# Side-chain replacements in a minibinder for a bacterial sulfotransferase domain

## The starting design and how it sits

The starting design is an 87-residue minibinder, modelled against a bacterial sulfotransferase domain-containing protein.

Target: MTKPDFILIGAMKSATSTLHAQLAMQPGIFMSTPKEPNYFSDDEQYARGEAWYDGLFELAENGDLCGESSTHYTKLPDYPQTIERMQRRLVAPKLIYVIRHPVDRLVSHYIHQWSQRVISCDINQAIDQYHELIAYSCYARQLLPYIEAYGRENILVTCTEAIKASPQSELERVARFIGYSKPVVWHDTLPSQNVSQQRIRPFPGYGLLVESRVMTFLRQKLVPQSIRDRVKSGLTMKERPVIDAVHMNKLVETFDRDLEVLGSWFGRQIKCDNFKQVAVSEPLKFSHQQS

Starting binder: MVDAYRITPSDEVTEADPAEFGAAGLIDPHDVFEALLDYASEQGLKLRGVTMFPDGDRIFVLAAVLAKDAESEDDSEYILVEIDDDN

Here is the predicted structure of the unmutated complex.
Amino acid sequence: MTKPDFILIGAMKSATSTLHAQLAMQPGIFMSTPKEPNYFSDDEQYARGEAWYDGLFELAENGDLCGESSTHYTKLPDYPQTIERMQRRLVAPKLIYVIRHPVDRLVSHYIHQWSQRVISCDINQAIDQYHELIAYSCYARQLLPYIEAYGRENILVTCTEAIKASPQSELERVARFIGYSKPVVWHDTLPSQNVSQQRIRPFPGYGLLVESRVMTFLRQKLVPQSIRDRVKSGLTMKERPVIDAVHMNKLVETFDRDLEVLGSWFGRQIKCDNFKQVAVSEPLKFSHQQS
Amino acid sequence: MVDAYRITPSDEVTEADPAEFGAAGLIDPHDVFEALLDYASEQGLKLRGVTMFPDGDRIFVLAAVLAKDAESEDDSEYILVEIDDDN
């Protein structure tokens, strides 16, 4: 049987990791490890071959729905072979695309690359120099080749804003979409995979003991002085980046053209100025007459 | 697991609810980094900086903040969030 059954294809900086973790908590859903295999997008990952990719799912139990999350799969034009490579292996995978207000995604993308020292200029200069900041927020452009390859019935679009506002409802919608028939439960607290499997054997009062050990650790590490030294000596971001009016107008014009196409697929008018309202009002569902 | 702390100007360390900072349930330290930027702005605090660093099996994300009317950096409060190193 060809794995995976479903893929979270992006978008970068749209809370795909959170949805991945919530799905991994559900009985009978198996999510690949490591996260972000990027097999179909990245040449060096693809060169590792099908046996390696199959191995990501080898611990799945019989009857599990198997998924993977790779945000590089919605990074056109930088990874142009993704869909062709997918089509060589997968006939009808369920594809999940998590989008976010496109300017918010862009700012989060900039902060991420700044913190990794990939981008060192201010955000306004970065918008001019790093075309991926715009391209990865052009959701219709990213999604159209998937619609052409796999059809609308195999694609679900959800929004970061909807997941935050109605996490249980959105998790239920994703579960139904992938064919998961059991009840799902959104967990407000996610356990650590490195520690949580072994750590939590609560007795009466165990929570108090754990909290005390954390405080003892901080005192033993002399955290307050180390913390102060970090601020004085470390590279820090001193304020949230501000996009000037000239660049903001350009972004809104560009994103509104893309969102017009996206909205047409859902029978909705979507623009930057109403995106957050649309995202939390009703789930996005493809119009029947567009298939 | 996300754990959060406040550190007062007098070096008192207290546990805090990650939800106070918008960090509850986050597993990507860059999302925590961004949440602390947002928290400082939403609370009207002067942000001295946000940074992150590994230590042991954890990644720490740190914000140093001041009330806007504070006249000395000695009055800084620190918000520290630790999260599992997912690598």
């Amino acid at each position: 049987m060809t794995k995976p059954d479903f893929i979270l294809i992006g978008a970068m900086k749209s809370a795909t990791s959170t949805l991945h973790a919530q799905l991994a908590m559900q009985p009978g859903i198996f999510m690949s490890t490591p996260k972000e295999p990027n097999y179909f997008s990245d040449d060096e990952q693809y060169a590792r071959g099908e046996a390696w990719y199959d191995g990501l799912f080898e611990l799945a139990e019989n009857g599990d729905l198997c998924g993977e999350s790779s945000t590089h799969y919605t990074k056109l034009p930088d990874y142009p072979q993704t869909i062709e490579r997918m089509q060589r292996r997968l006939v009808a995978p369920k594809l999940i695309y998590v989008i976010r207000h496109p300017v918010d995604r862009l700012v989060s993308h900039y902060i991420h690359q700044w913190s990794q020292r990939v981008i060192s200029c201010d955000i306004n200069q970065a918008i001019d120099q790093y075309h991926e900041l715009i391209a990865y927020s052009c959701y219709a452009r990213q999604l159209l080749p998937y619609i052409e390859a796999y059809g609308r019935e195999n694609i679900l679009v959800t929004c970061t804003e909807a997941i935050k506002a109605s996490p249980q409802s959105e998790l239920e919608r994703v579960a139904r979409f992938i064919g998961y028939s059991k009840p799902v439960v959104w967990h407000d607290t996610l356990p650590s995979q490195n520690v949580s499997q072994q750590r939590i054997r609560p007795f009466p009062g165990y929570g108090l003991l754990v909290e005390s050990r954390v405080m003892t650790f901080l005192r033993q590490k002399l955290v307050p002085q180390s913390i102060r030294d970090r601020v004085k000596s470390g590279l820090t971001m001193k304020e949230r980046p501000v996009i000037d009016a000239v660049h903001m107008n350009k972004l809104v014009e560009t994103f509104d053209r893309d969102l017009e196409v996206l909205g047409s697929w859902f029978g909705r008018q979507i623009k930057c100025d109403n995106f957050k309202q649309v995202a939390v009002s009703e789930p996005l569902k493809f119009s029947h007459q567009q298939s | 697991m996300v754990d959060a702390y406040r550190i007062t100007p007098s070096d008192e360390v207290t546990e805090a609810d990650p939800a106070e900072f918008g960090a509850a349930g986050l597993i990507d330290p860059h999302d925590v980094f961004e949440a602390l930027l947002d928290y400082a702005s939403e609370q009207g605090l002067k942000l001295r900086g946000v940074t992150m660093f590994p230590d042991g099996d954890r990644i720490f994300v740190l914000a140093a903040v001041l009330a806007k009317d504070a006249e000395s950096e000695d009055d800084s409060e620190y918000i520290l969030v630790e999260i599992d190193d997912d690598n």

All structures and binding changes here are computed predictions, not measurements.

The binder's first helix lays Phe33 and Leu37 against target Ile111 and Met237, with His30 hydrogen-bonded to target Ser115. Its acidic residues form salt bridges: Asp31 with target Lys13, Glu34 with target Arg100 and Arg240, and Asp38 with Arg240. The binder's strands cover a hydrophobic stretch including target Val214, Leu218, Ile227 and Val231.

Each design below modifies the working design, meaning the best binder so far.

## Asp86 to Trp

With Asp86 to Trp, the design is predicted to bind better. This loop position gives up a salt bridge to target Lys35, and the tryptophan finds no lasting partner, so local contacts do not explain the gain. Elsewhere, binder Tyr5 trades target Leu218 for Met215, and binder Ile7 reaches target Val223. This becomes the working design.

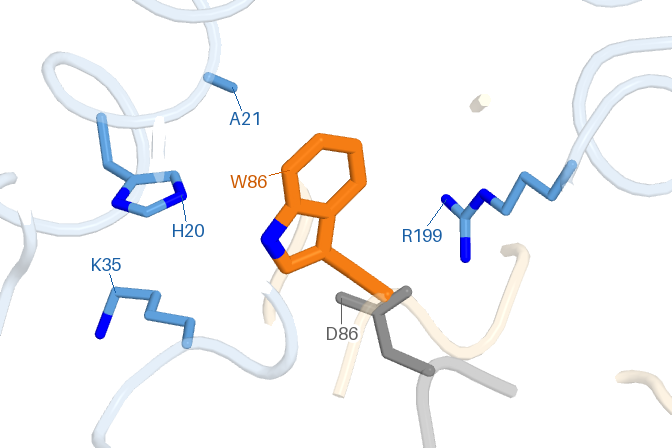
Asp86 to Trp, with the old side chain gray, the new one orange, and target His20, Ala21 and Lys35 blue. These views use one predicted model apiece and draw its polar contacts as dashes; the description keeps to bonds found in a majority of the models.

## Gly25 to Leu, Phe60 to Ala, Glu73 to Asp

Predicted affinity rises with these replacements. Gly25 only grazed the target, whereas leucine rests against target Trp186, Asp188, Thr189 and Leu190. Ala60 gives up the phenylalanine's contacts with target Ser212, Val214 and Met215, while position 73 stays unengaged. New hydrophobic burial at Leu25 is a plausible cause, though it is not isolated. All three are carried forward.

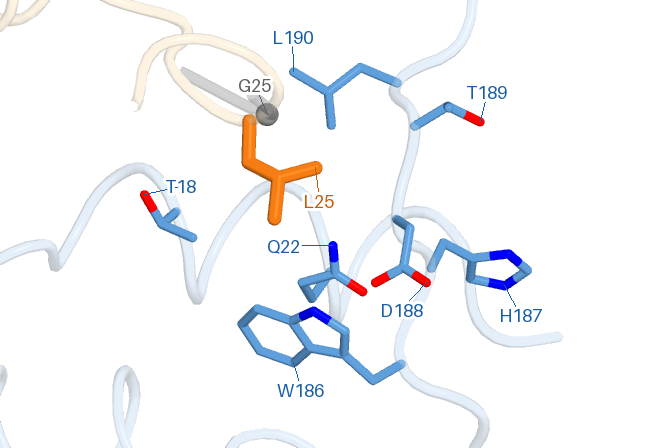
Gly25 to Leu, with target Trp186, Asp188, Thr189 and Leu190.

## Leu25 to Tyr, Arg48 to Glu, Leu80 to Tyr

This combination is predicted to bind worse. Tyr25 keeps target Trp186 and Leu190 but exchanges Asp188 and Thr189 for Thr18. Glu48 makes a backbone hydrogen bond to target Lys238, and Tyr80 meets target Phe217. Meanwhile, binder Phe33 loses target Trp114 and Ser115. The losses may outweigh the gains, but no single replacement can be blamed. The working design stands.

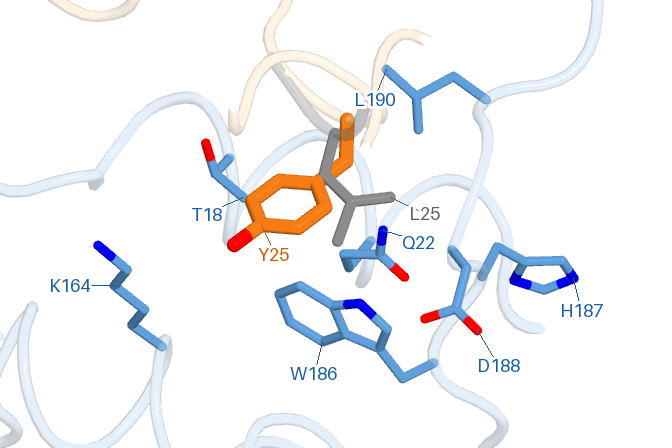
Leu25 to Tyr, with target Thr18, Trp186 and Leu190.

## Ala64 to Thr

Predicted binding is much weaker with Ala64 to Thr. The alanine's methyl group sits against target Val231. Threonine only brushes that valine, the binder moves, and its Tyr78 loses Val231 too. The spot probably has little room for a branched, partly polar side chain. Alanine stays.

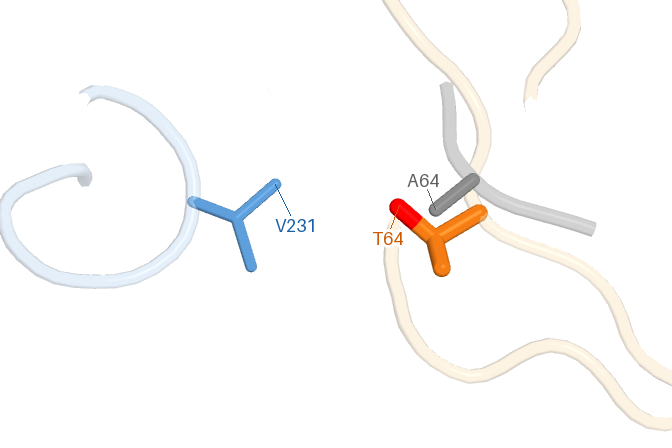
Ala64 to Thr, with target Val231.

## Asp38 to Asn

Asp38 to Asn is predicted to be severely damaging. Aspartate forms a salt bridge with target Arg240, and asparagine has a similar shape without the charge. The variant cannot be placed reliably on the target, suggesting that this charge pair helps anchor the helix. Aspartate is retained.

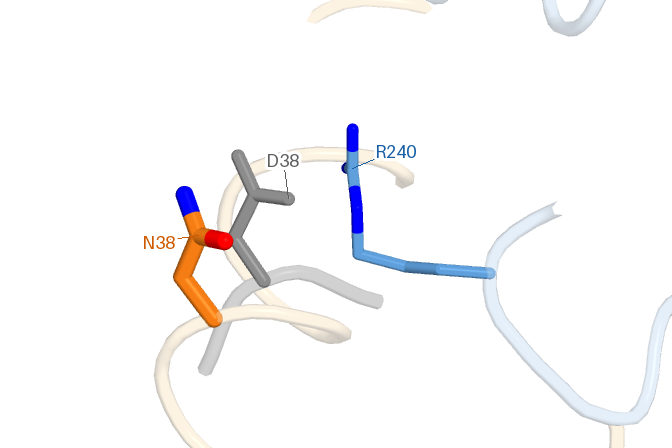
Asp38 to Asn, overlaid on the earlier pose, with target Arg240.

## Asp11 to Gly, Leu25 to Gly, Asn87 to Asp

Predicted affinity falls steeply with this set. Gly11 cannot keep the salt bridge to target Arg228, and Gly25 gives up the packing around target Trp186 and Leu190. Position 87 remains peripheral, and the binder settles differently. Lost side chains and more flexible loops could both contribute. None of the three is kept.

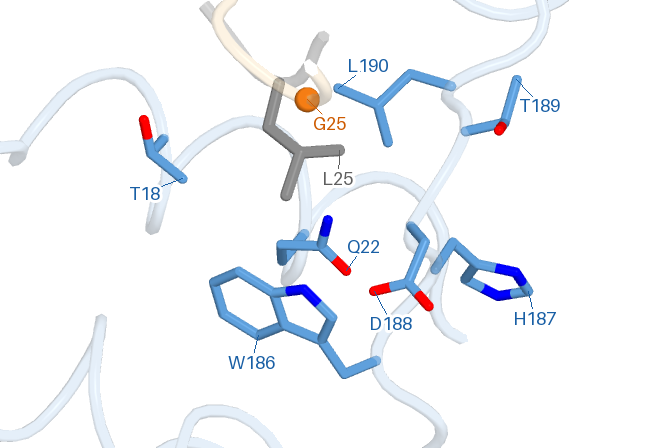
Leu25 to Gly, with target Trp186, Asp188, Thr189 and Leu190.

## Asp55 to Gln

Asp55 to Gln is predicted to be tolerated, leaving binding essentially unchanged. Neither side chain engages the target consistently in this comparison, which may explain why charge and length matter little here. The working design keeps aspartate.

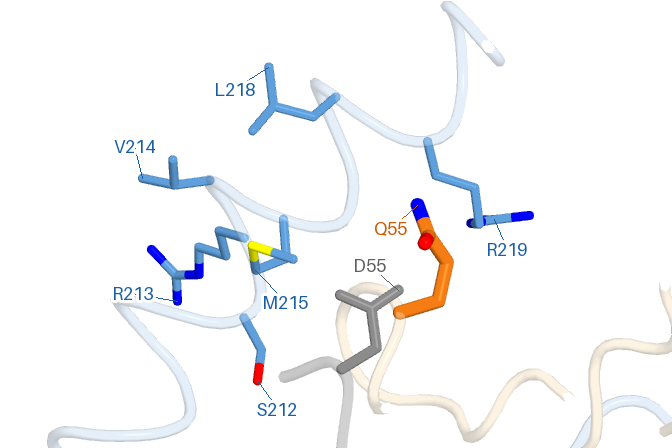
Asp55 to Gln, with target Ser212, Arg213 and Val214.

## Arg48 to Ala

Predicted affinity increases with Arg48 to Ala. The arginine only skims a patch containing target Lys232 and Lys238, and alanine makes no persistent contact. Nearby, binder Leu47 gains a backbone hydrogen bond with target Lys238, while binder Val50 switches its backbone partner from target Met237 to Leu235.

Removing a long, positive side chain near lysines may let this strand settle more favorably, even though binder Glu34 loses target Arg100 and binder Ala64 loses target Val231. The replacement is carried forward.

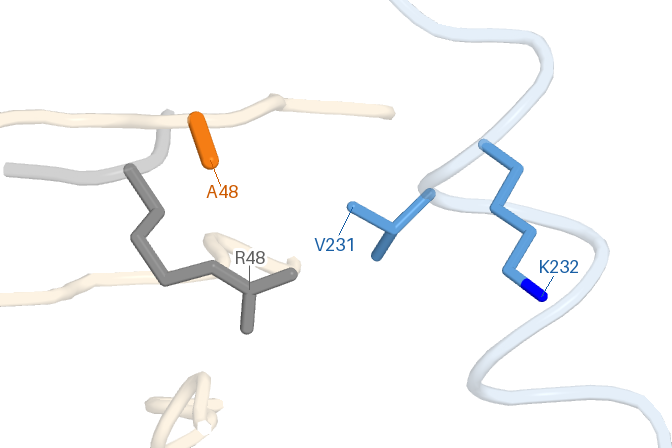
Arg48 to Ala, with target Val231 and Lys232.

## Ile7 to Tyr, Glu15 to Lys, Leu37 to Lys

This design is predicted to bind far worse. Its placement is too uncertain to read new contacts, so only the old ones offer clues. Ile7 fits against target Leu218 and Val223, where tyrosine may be too large. Lys15 could repel target Lys221, and Lys37 would bring charge to where leucine meets target Ile111 and Met237. Any of these might contribute, and all are dropped.

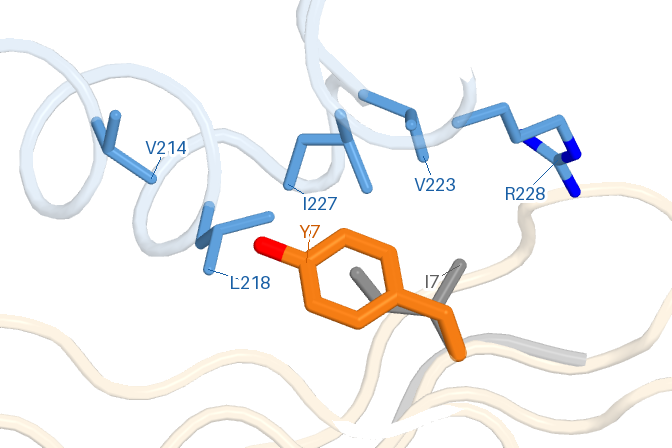
Ile7 to Tyr, overlaid on the earlier pose, with target Leu218, Val223 and Ile227.

## Thr14 to Trp

Predicted affinity decreases sharply with Thr14 to Trp. Threonine lies at the fringe, near target Lys221, whereas tryptophan leans on target Arg199 in an altered pose. Binder Asp11 loses target Val223, and binder Leu47 loses its backbone bond to target Lys238. The large ring seems to gain its contact at the expense of the wider fit. Threonine stays.

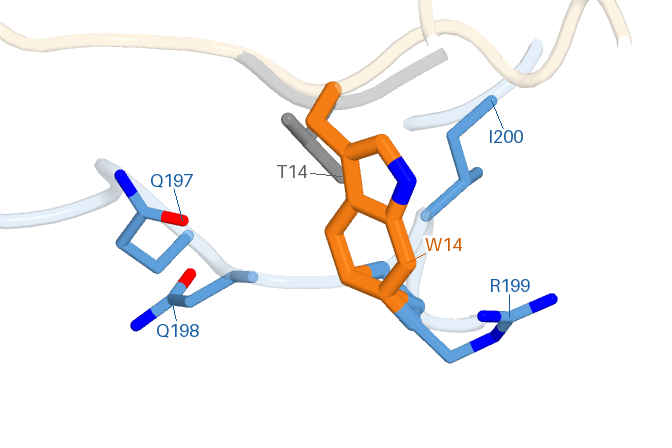
Thr14 to Trp, with the old binder overlaid on the new pose near target Gln198, Arg199 and Ile200.

## Leu47 to Phe, Phe53 to Glu, Asp85 to Ala

Together, these replacements make predicted binding much weaker. Phe47 lacks leucine's backbone bond to target Lys238. Glu53 forms a salt bridge with target Arg230 in place of aromatic packing against Val214 and Arg230, and Ala85 loses a faint contact with target Gln193. The binder is displaced, and the new salt bridge apparently cannot offset the combined losses. The working design is unchanged.

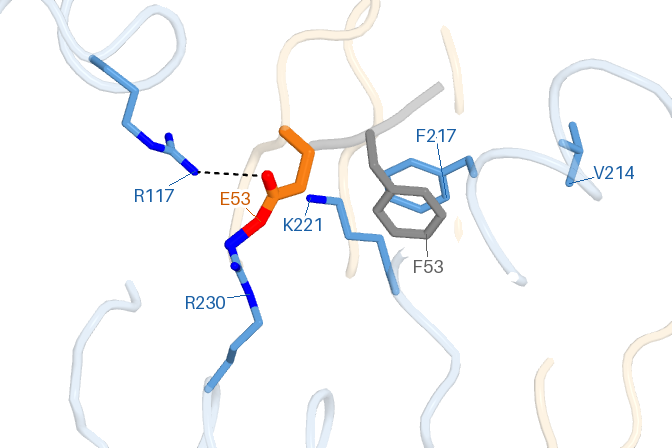
Phe53 to Glu, with target Val214 and Arg230.

## Phe33 to Pro

Phe33 to Pro is predicted to be highly damaging. The phenylalanine nestles among target Ile111, Trp114, Ser115 and Met237. Proline holds none of these contacts, and the binder changes position. Lacking a backbone amide hydrogen, proline may also disturb the helix, so packing and structural effects cannot be separated. Phenylalanine remains.

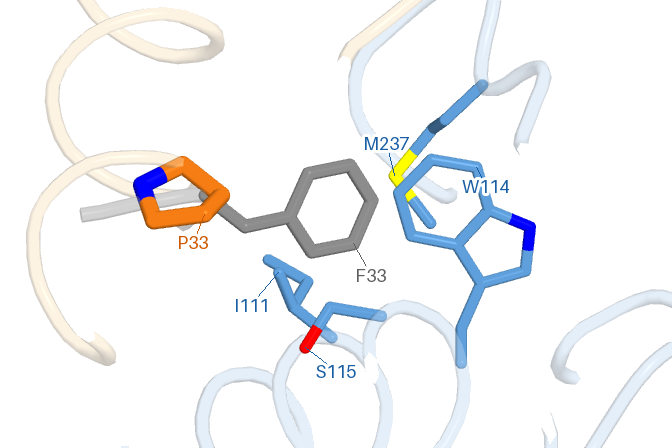
Phe33 to Pro, with target Ile111, Trp114, Ser115 and Met237.

## Phe53 to His

Predicted affinity falls greatly with Phe53 to His. Phenylalanine lies against target Val214 and Arg230, while the histidine variant yields no dependable arrangement of the complex. A smaller, more polar ring appears insufficient. This suggests a need for hydrophobic surface, consistent with the design containing Glu53. The replacement is not kept.

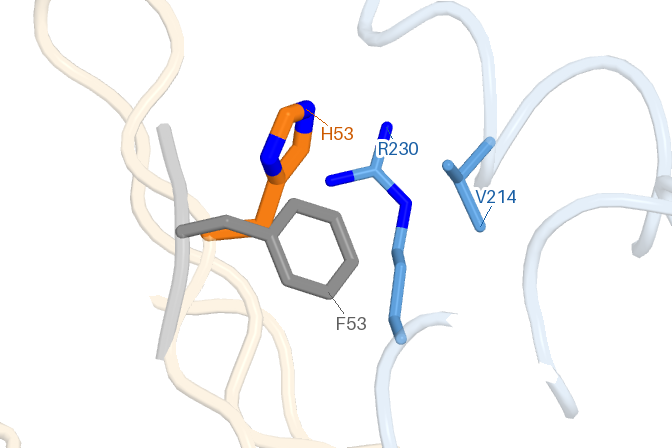
Phe53 to His, overlaid on the earlier pose, with target Val214 and Arg230.

## His30 to Gln

With His30 to Gln, the design is predicted to bind much worse. Glutamine preserves the hydrogen bond to target Ser115 and the contact with His112, but loses the ring's packing against Ser115 and Gln116. Binder Leu25, Ile27 and Phe33 also shed contacts. Histidine's flat shape therefore seems to matter beyond its hydrogen bond, and it is retained.

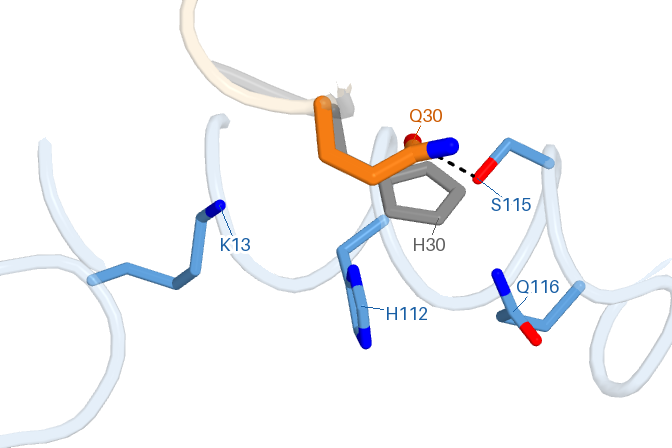
His30 to Gln, with target His112, Ser115 and Gln116.

## The best design

The best design combines Gly25 to Leu, Arg48 to Ala, Phe60 to Ala, Glu73 to Asp and Asp86 to Trp. It is predicted to bind far better than the start, with a confidently modelled interface. Here Trp86 lies against target His20 and Ala21, and Asp55 hydrogen-bonds to target Ser212.

Final binder: MVDAYRITPSDEVTEADPAEFGAALLIDPHDVFEALLDYASEQGLKLAGVTMFPDGDRIAVLAAVLAKDAESDDDSEYILVEIDDWN

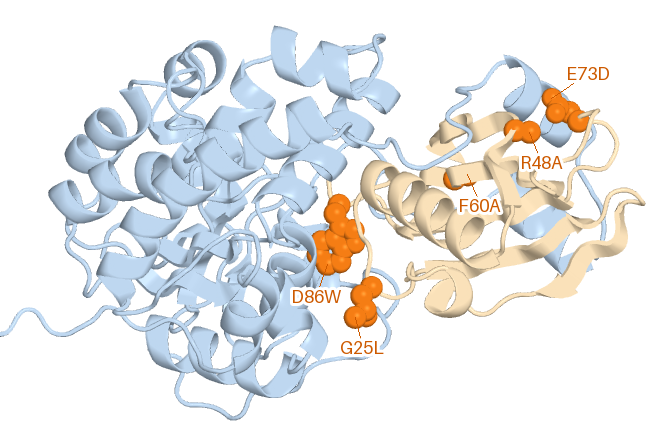
The final complex, with the target pale blue, the binder pale orange and side chains that differ from the start as orange spheres.

## What this target wants

On the binder's helix, the predictions favor histidine at 30, a large hydrophobic residue at 33 and a negative charge at 38, facing target Arg240. On the strands, they favor a nonpolar ring at 53 and small side chains at 48 and 64. Hydrophobic Ile7, Leu25 and Leu37 and acidic Asp11 also look useful, although their evidence comes from combined replacements.

The predictions argue against proline at 33, tryptophan at 14 and disturbing the backbone pairing near target Lys238. They also discourage seemingly mild replacements at 30, 38, 53 and 64, where a similar side chain can still lack the charge, shape or hydrophobicity that suits the site.